# A nanobody against a helical face of antibiotic biosynthesis monooxygenase

The surface this nanobody covers on antibiotic biosynthesis monooxygenase from Bradyrhizobium is mostly helical, with a nonpolar patch bordered by charged and polar side chains. All structures and outcomes here are a model's predictions, not laboratory measurements.

Target: MIYVIATTPMKPENRDDFIKGHKACTAETLKEKGCLSYDGHVSVNNPNQYVVVERWETREDLNAHGRAPHMKVWREYSSQMKTAPTVIEIISDGKVERL

Starting nanobody: QVQLVESGGGLVQAGGSLRLSCAASGSISSPLWMGWYRQAPGKQRELVAAITTSGHIFYGDFVKGRFTISRGNAKNTVYLQMNSLSVEDTAVYYCAAILFEKDQVLLMYWGQGTQVTVSS

Computed backbone of the complex, before any changes:
Amino acid sequence: MIYVIATTPMKPENRDDFIKGHKACTAETLKEKGCLSYDGHVSVNNPNQYVVVERWETREDLNAHGRAPHMKVWREYSSQMKTAPTVIEIISDGKVERL
Amino acid sequence: QVQLVESGGGLVQAGGSLRLSCAASGSISSPLWMGWYRQAPGKQRELVAAITTSGHIFYGDFVKGRFTISRGNAKNTVYLQMNSLSVEDTAVYYCAAILFEKDQVLLMYWGQGTQVTVSS
């Protein structure tokens, strides 16, 4: 089980375009092998901060996602809509407990 | 099937102007993004200009106010007005579009390219 937190600071003027494109990216990503969940969130306290919370069955599935054609398109589409590079945190070997 | 068709390229003297046109054909909804790239021999392809579905515009740093992108009334056509051209602008110019098709496939489409040659 691999968790991913991807955080992007959006330019304020591109927020709506960024979200629209990411919805398209999400729809295709949800069809990928090993994608257990994939969803984007706008921070309540920082409305230009976009956070994707992802769960992947294996690291190999995550790696394949990173090279997927639609991810290349997503990066091209979104590249001018950020104030800084996306920070990607990959969490592996963690114990998950549901309360 | 989407096809992008560029026109308006050619030979122009330095300091001159050209207007490029690109039309998307086929079964197409409003694109998320349409734009122009260029590639000179031996160089990497680089973004010239783009316009999003909301009408927001991006320019490559080298444009420096000389080029203007605009969208046609049908929203499946884009134009690139290129002014104050220099020899460094000589390249093949490609139209590109980013679409999200009804089958939930996010794709980037490319035109065949149109040559722009700026003579000194």

Numbering is sequential along each chain, and residues belong to the nanobody unless marked as the target's. Each step mutates the current lead, the best design so far.

## The CDR1 and CDR2 contacts

Step 1 makes H56L and Q104S, and predicted affinity is lower. In CDR2, H56 rests against target E13 and hydrogen bonds to target N14, whereas leucine only touches the latter. Position 104 in CDR3 keeps its backbone hydrogen bond to target K31, so the lost histidine contacts are the likelier cause.

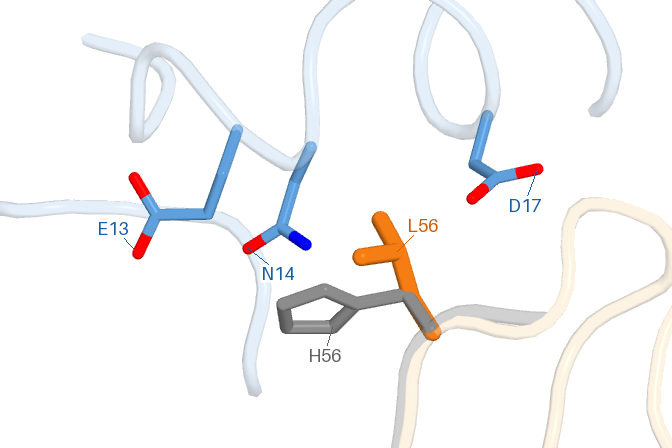
H56L beside target E13, N14 and D17, with the old side chain gray, the new one orange and target residues blue. Only one of the repeated predictions is pictured each time, with dashes for its possible hydrogen bonds; the discussion ignores those that don't recur across predictions.

With L32Y and Q104N in step 2, computed binding goes down sharply. The tyrosine in CDR1 keeps leucine's contacts with target K20 and Y77 and adds target G21. However, N104 loses the bond to target K31, and L106 loses its backbone bond to target E28, suggesting a loosened CDR3.

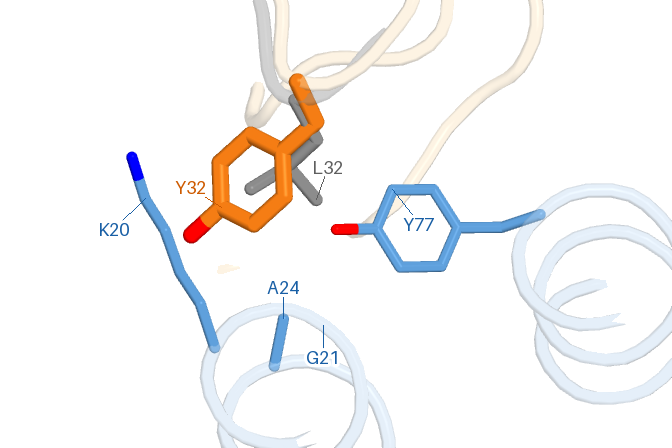
L32Y among target K20, G21, A24 and Y77.

Step 3, S54K with L107I, is much less likely to bind, by the model. S54 hydrogen bonds to target D17, while L107 only grazes target V73. Lysine might seem a good partner for aspartate, but the variant cannot be placed reliably, leaving the cause unclear.

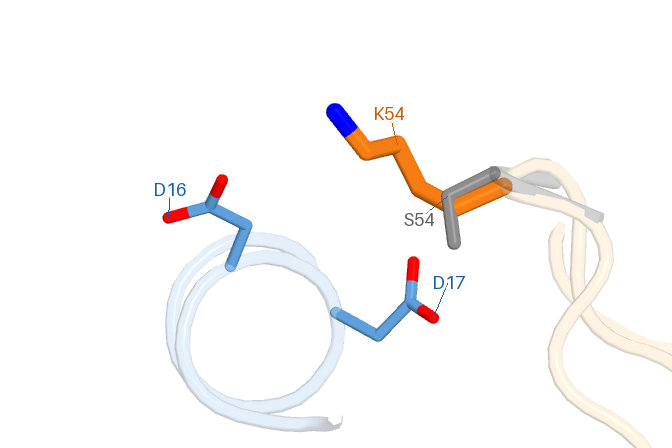
S54K near target D16 and D17.

## CDR3 and the nonpolar patch

Step 4 combines L32H, F58D, F100Q and L106F, and predicted affinity is far lower. In the current lead, F58 covers target N14, Q80 and M81, F100 lies on target A24 and A27, and L106 nestles among target C25, H70, V73 and W74. No dependable complex emerges, perhaps because three nonpolar contact residues turn polar at once.

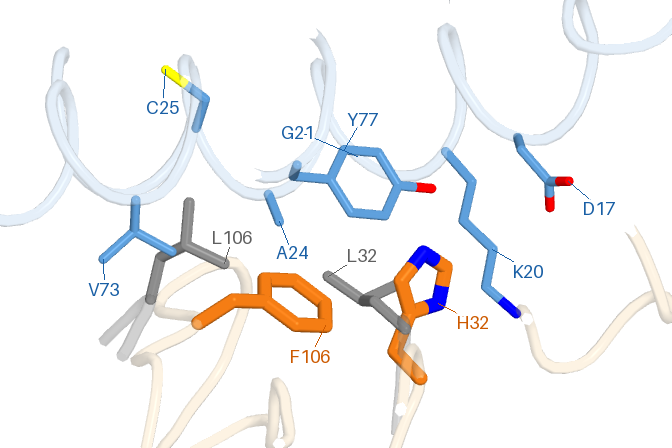
L106F and L32H laid onto the earlier pose, near target K20, C25, V73 and Y77.

F100Y and L106H, in step 5, are computed to be strongly unfavorable. The binding position is again uncertain. Both mutations add polar groups where the old side chains meet largely nonpolar surface, and burying such groups without partners may be costly.

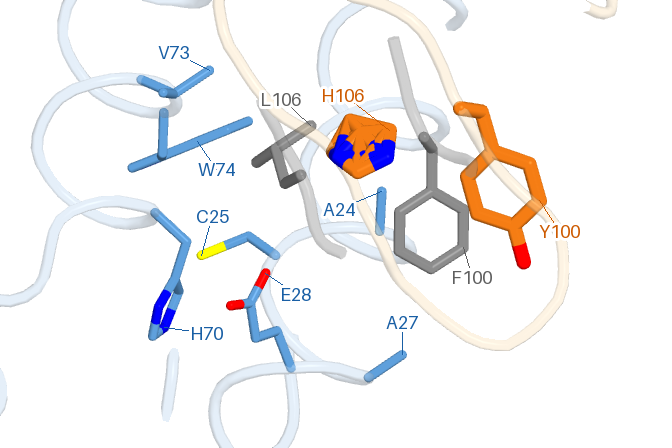
L106H and F100Y laid onto the earlier pose, near target A24, A27, V73 and W74.

In step 6, W33A and I98F bring computed binding down. Alanine still touches target Y77, and F98 adds target E76 to isoleucine's contacts with target V73 and Y77, while L106 leaves target H70. These small changes do not clearly explain the decline.

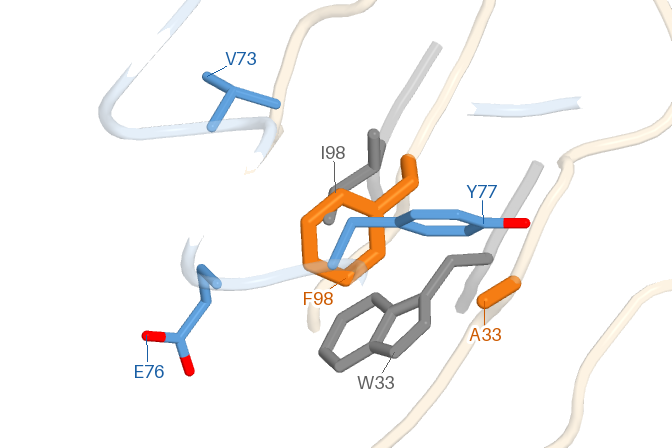
I98F and W33A beside target V73, E76 and Y77.

Step 7 introduces S54N and L106Y, giving lower predicted affinity. The nanobody docks differently: N54 lacks serine's hydrogen bond to target D17, and Y106 lies against target K20, away from leucine's pocket. Tyrosine may fit that pocket poorly.

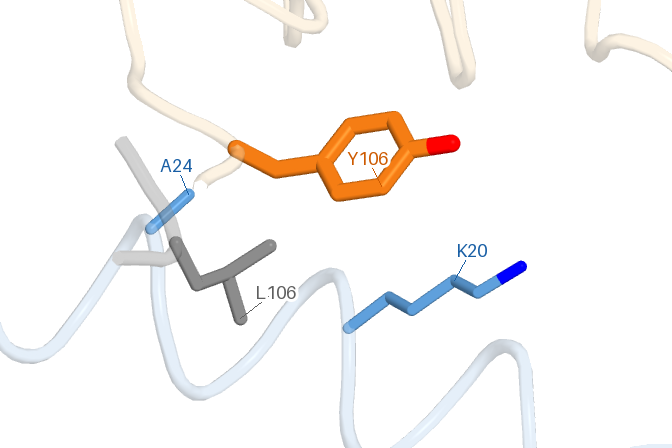
L106Y near target K20 and A24, with the old binder laid onto the new pose.

Step 8 pairs L32Y with V105L, and computed binding falls steeply. L105 makes fuller contact with target E28, but Y32 trades target Y77 for target G21 and A24, and both D103 and Q104 lose their backbone bonds to target K31. CDR3 loses bonds in both Y32 variants, so the larger ring may disturb its seating.

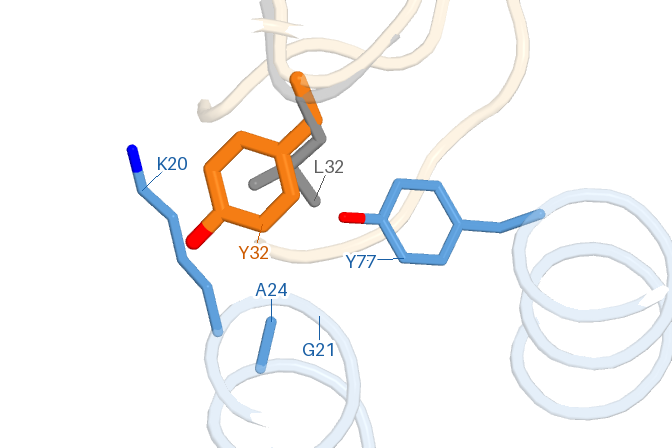
L32Y with target K20, G21, A24 and Y77.

T53D, F100I, L106N and M108Y make up step 9, which is much less likely to bind, by the model. D53 gains a salt bridge to target K20. Meanwhile I100 has no stable contact, N106 merely brushes target E28, Y108 keeps target V73 but loses target E76, and the bonds to target K31 disappear. One charge pair apparently cannot replace so much of CDR3's grip.

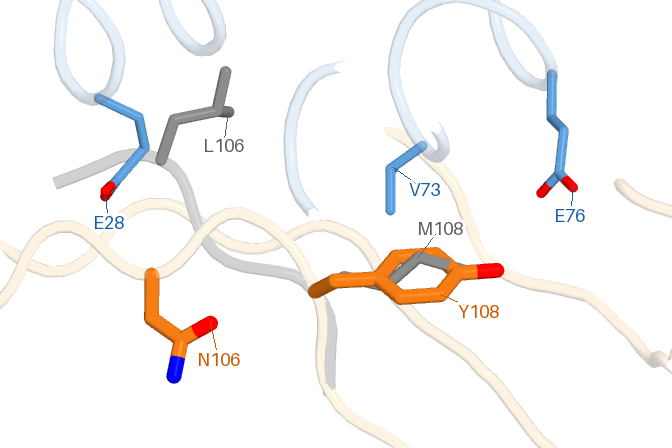
L106N and M108Y near target E28, V73 and E76, with the old binder laid onto the new pose.

## The polar rim and the neighboring pocket

Step 10 makes T53S and S54G, and predicted affinity is higher. S53 hydrogen bonds to target K20, which threonine only grazes, and G54 holds target D17 through a backbone bond. H56 exchanges its bond to target N14 for bonds to target D17 and the backbone of target E13, while L106 leaves target H70. Smaller residues may let CDR2 settle more closely. Both mutations enter the current lead.

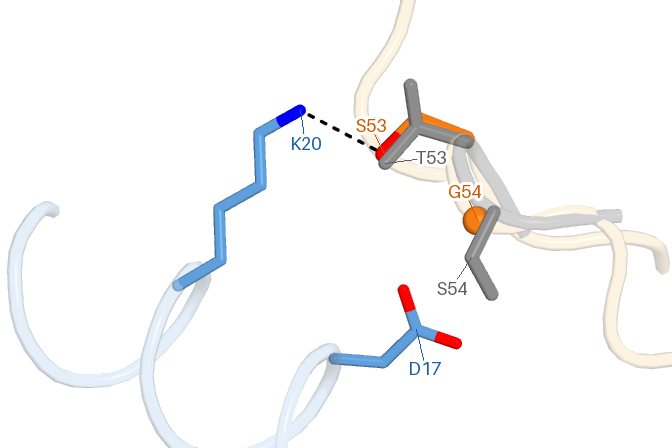
T53S and S54G beside target D17 and K20.

With D103S and L106F in step 11, predicted affinity is far lower. The binding orientation changes, S103 loses the bond to target K31, and F106 meets target K20 instead of the pocket. Losing both CDR3 anchors plausibly explains the drop.

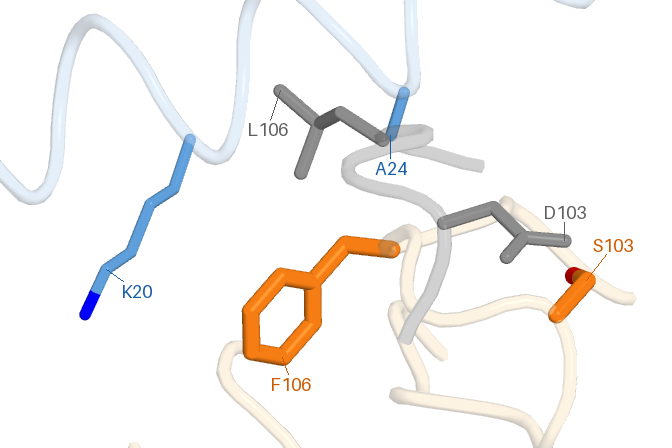
L106F and D103S near target K20 and A24, with the old binder laid onto the new pose.

Step 12 combines S30E, W33Q, V105I and L107A, and computed binding goes up. Q33 lies against target Y77 as tryptophan does, and the other three have little or no contact. L106 swaps target W74 for target H70, and Q104 slips off target A27. The contacts offer no clear reason for the gain, but all four mutations are carried forward.

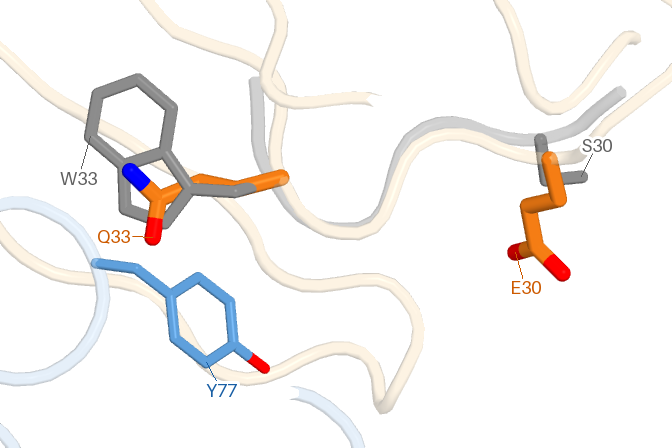
W33Q and S30E, shown with target Y77.

H56N, F58N, Q104G and M108L, in step 13, are computed to be highly unfavorable. N56 and L108 preserve their predecessors' contacts. N58 gains a hydrogen bond to target K11 but gives up target N14 and M81, G104 releases target K31, and S53 loses its bond to target K20. These losses seem to outweigh new contacts elsewhere.

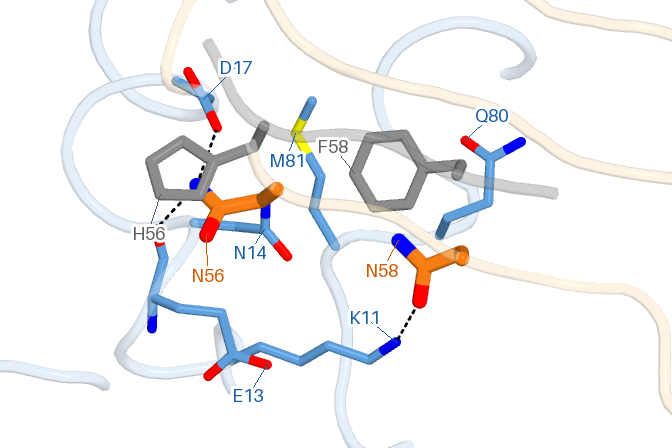
H56N and F58N among target K11, E13, N14, D17, Q80 and M81.

Step 14, H56N with L99V, is more likely to bind, by the model. Asparagine's amide suits this polar edge, and the hydrogen bonds to target E13 and D17 persist. Position 99 has no lasting target contact before or after, yet Q104 regains target A27 and L106 returns from target H70 to target W74. Neither mutation can be credited alone, and both join the current lead.

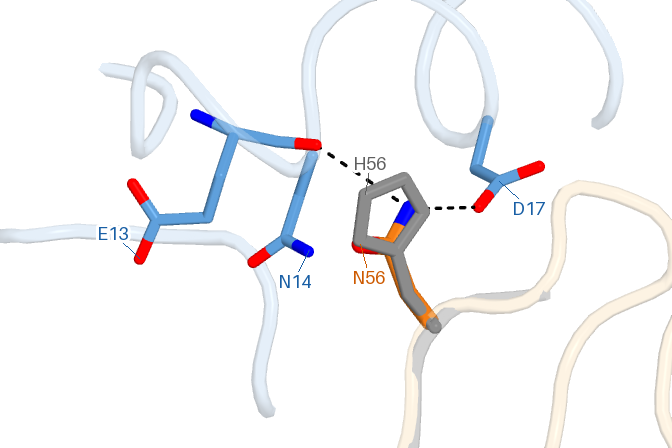
H56N beside target E13, N14 and D17.

Step 15 introduces P31L and L106F, and predicted affinity is lower. Position 31 stays off the interface. This time phenylalanine occupies the pocket, adding target A24 and H70, and E30 forms a salt bridge with target K20. However, D103 loses its bond to target K31 and Q104 leaves target A27, so the ring may fit at the loop's expense.

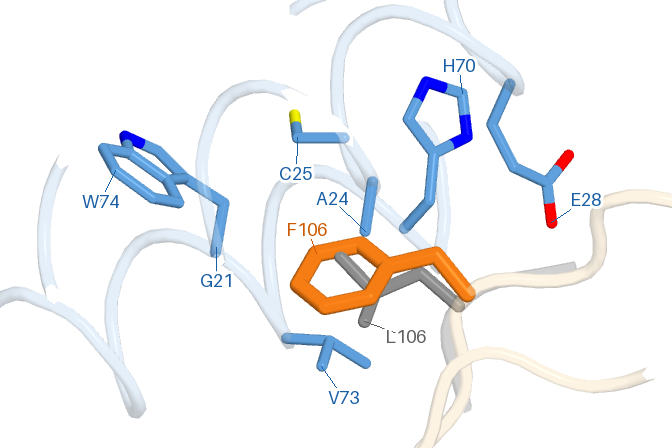
L106F among target A24, C25, E28, H70, V73 and W74.

With G54D and F58Y in step 16, computed binding drops sharply. Y58 retains phenylalanine's contacts and adds a hydrogen bond to target N14. D54 pairs with target K20 but loses glycine's backbone bond and sits close to target D16 and D17. Repulsion between these acids is a likely cause.

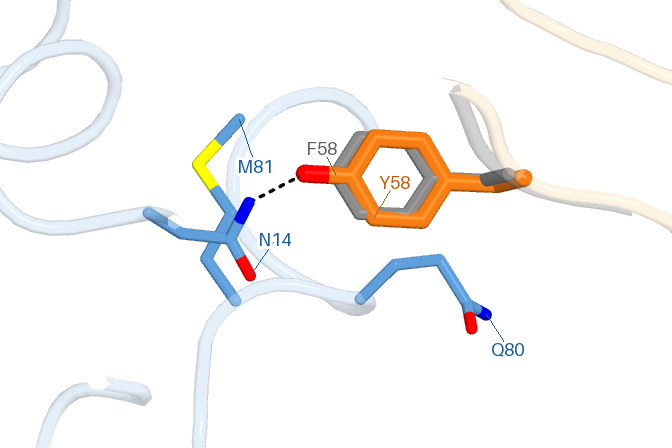
F58Y beside target N14, Q80 and M81.

## The whole interface

The best design is that of step 14, carrying S30E, W33Q, T53S, S54G, H56N, L99V, V105I and L107A. Its interface is confidently modelled, and its predicted affinity is far higher than the starting nanobody's.

Final nanobody: QVQLVESGGGLVQAGGSLRLSCAASGSISEPLQMGWYRQAPGKQRELVAAITSGGNIFYGDFVKGRFTISRGNAKNTVYLQMNSLSVEDTAVYYCAAIVFEKDQILAMYWGQGTQVTVSS

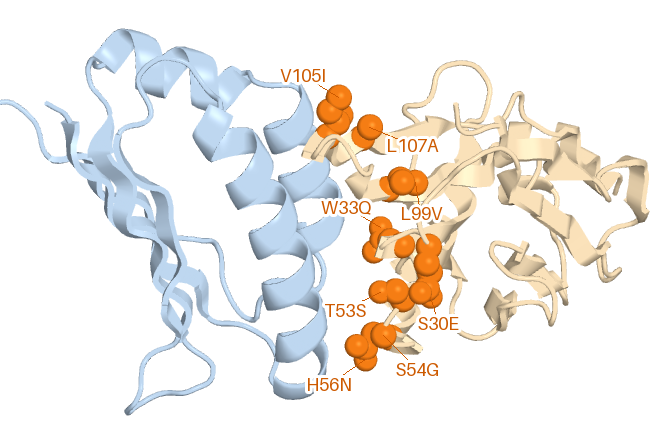
The final complex, with the target pale blue, the binder pale orange and side chains that differ from the start as orange spheres.

The predictions favor a nonpolar center, with L106 among target C25, V73 and W74, F100 over target A24 and A27, and L32, I98 and M108 around target V73 and Y77. Backbone hydrogen bonds from positions 103, 104 and 106 fasten CDR3 to target K31 and E28, while framework Y37 bonds to target E76.

In CDR2, they favor small residues at 53 and 54, hydrogen bonding side chains at 52 and 56 facing target D17, and phenylalanine at 58 against target Q80 and M81.

They disfavor polar or aromatic replacements for L106, tyrosine at 32, and larger or charged residues at 54, although no mutation is tested alone. Added contacts seem a poor trade when they cost CDR3 its backbone bonds.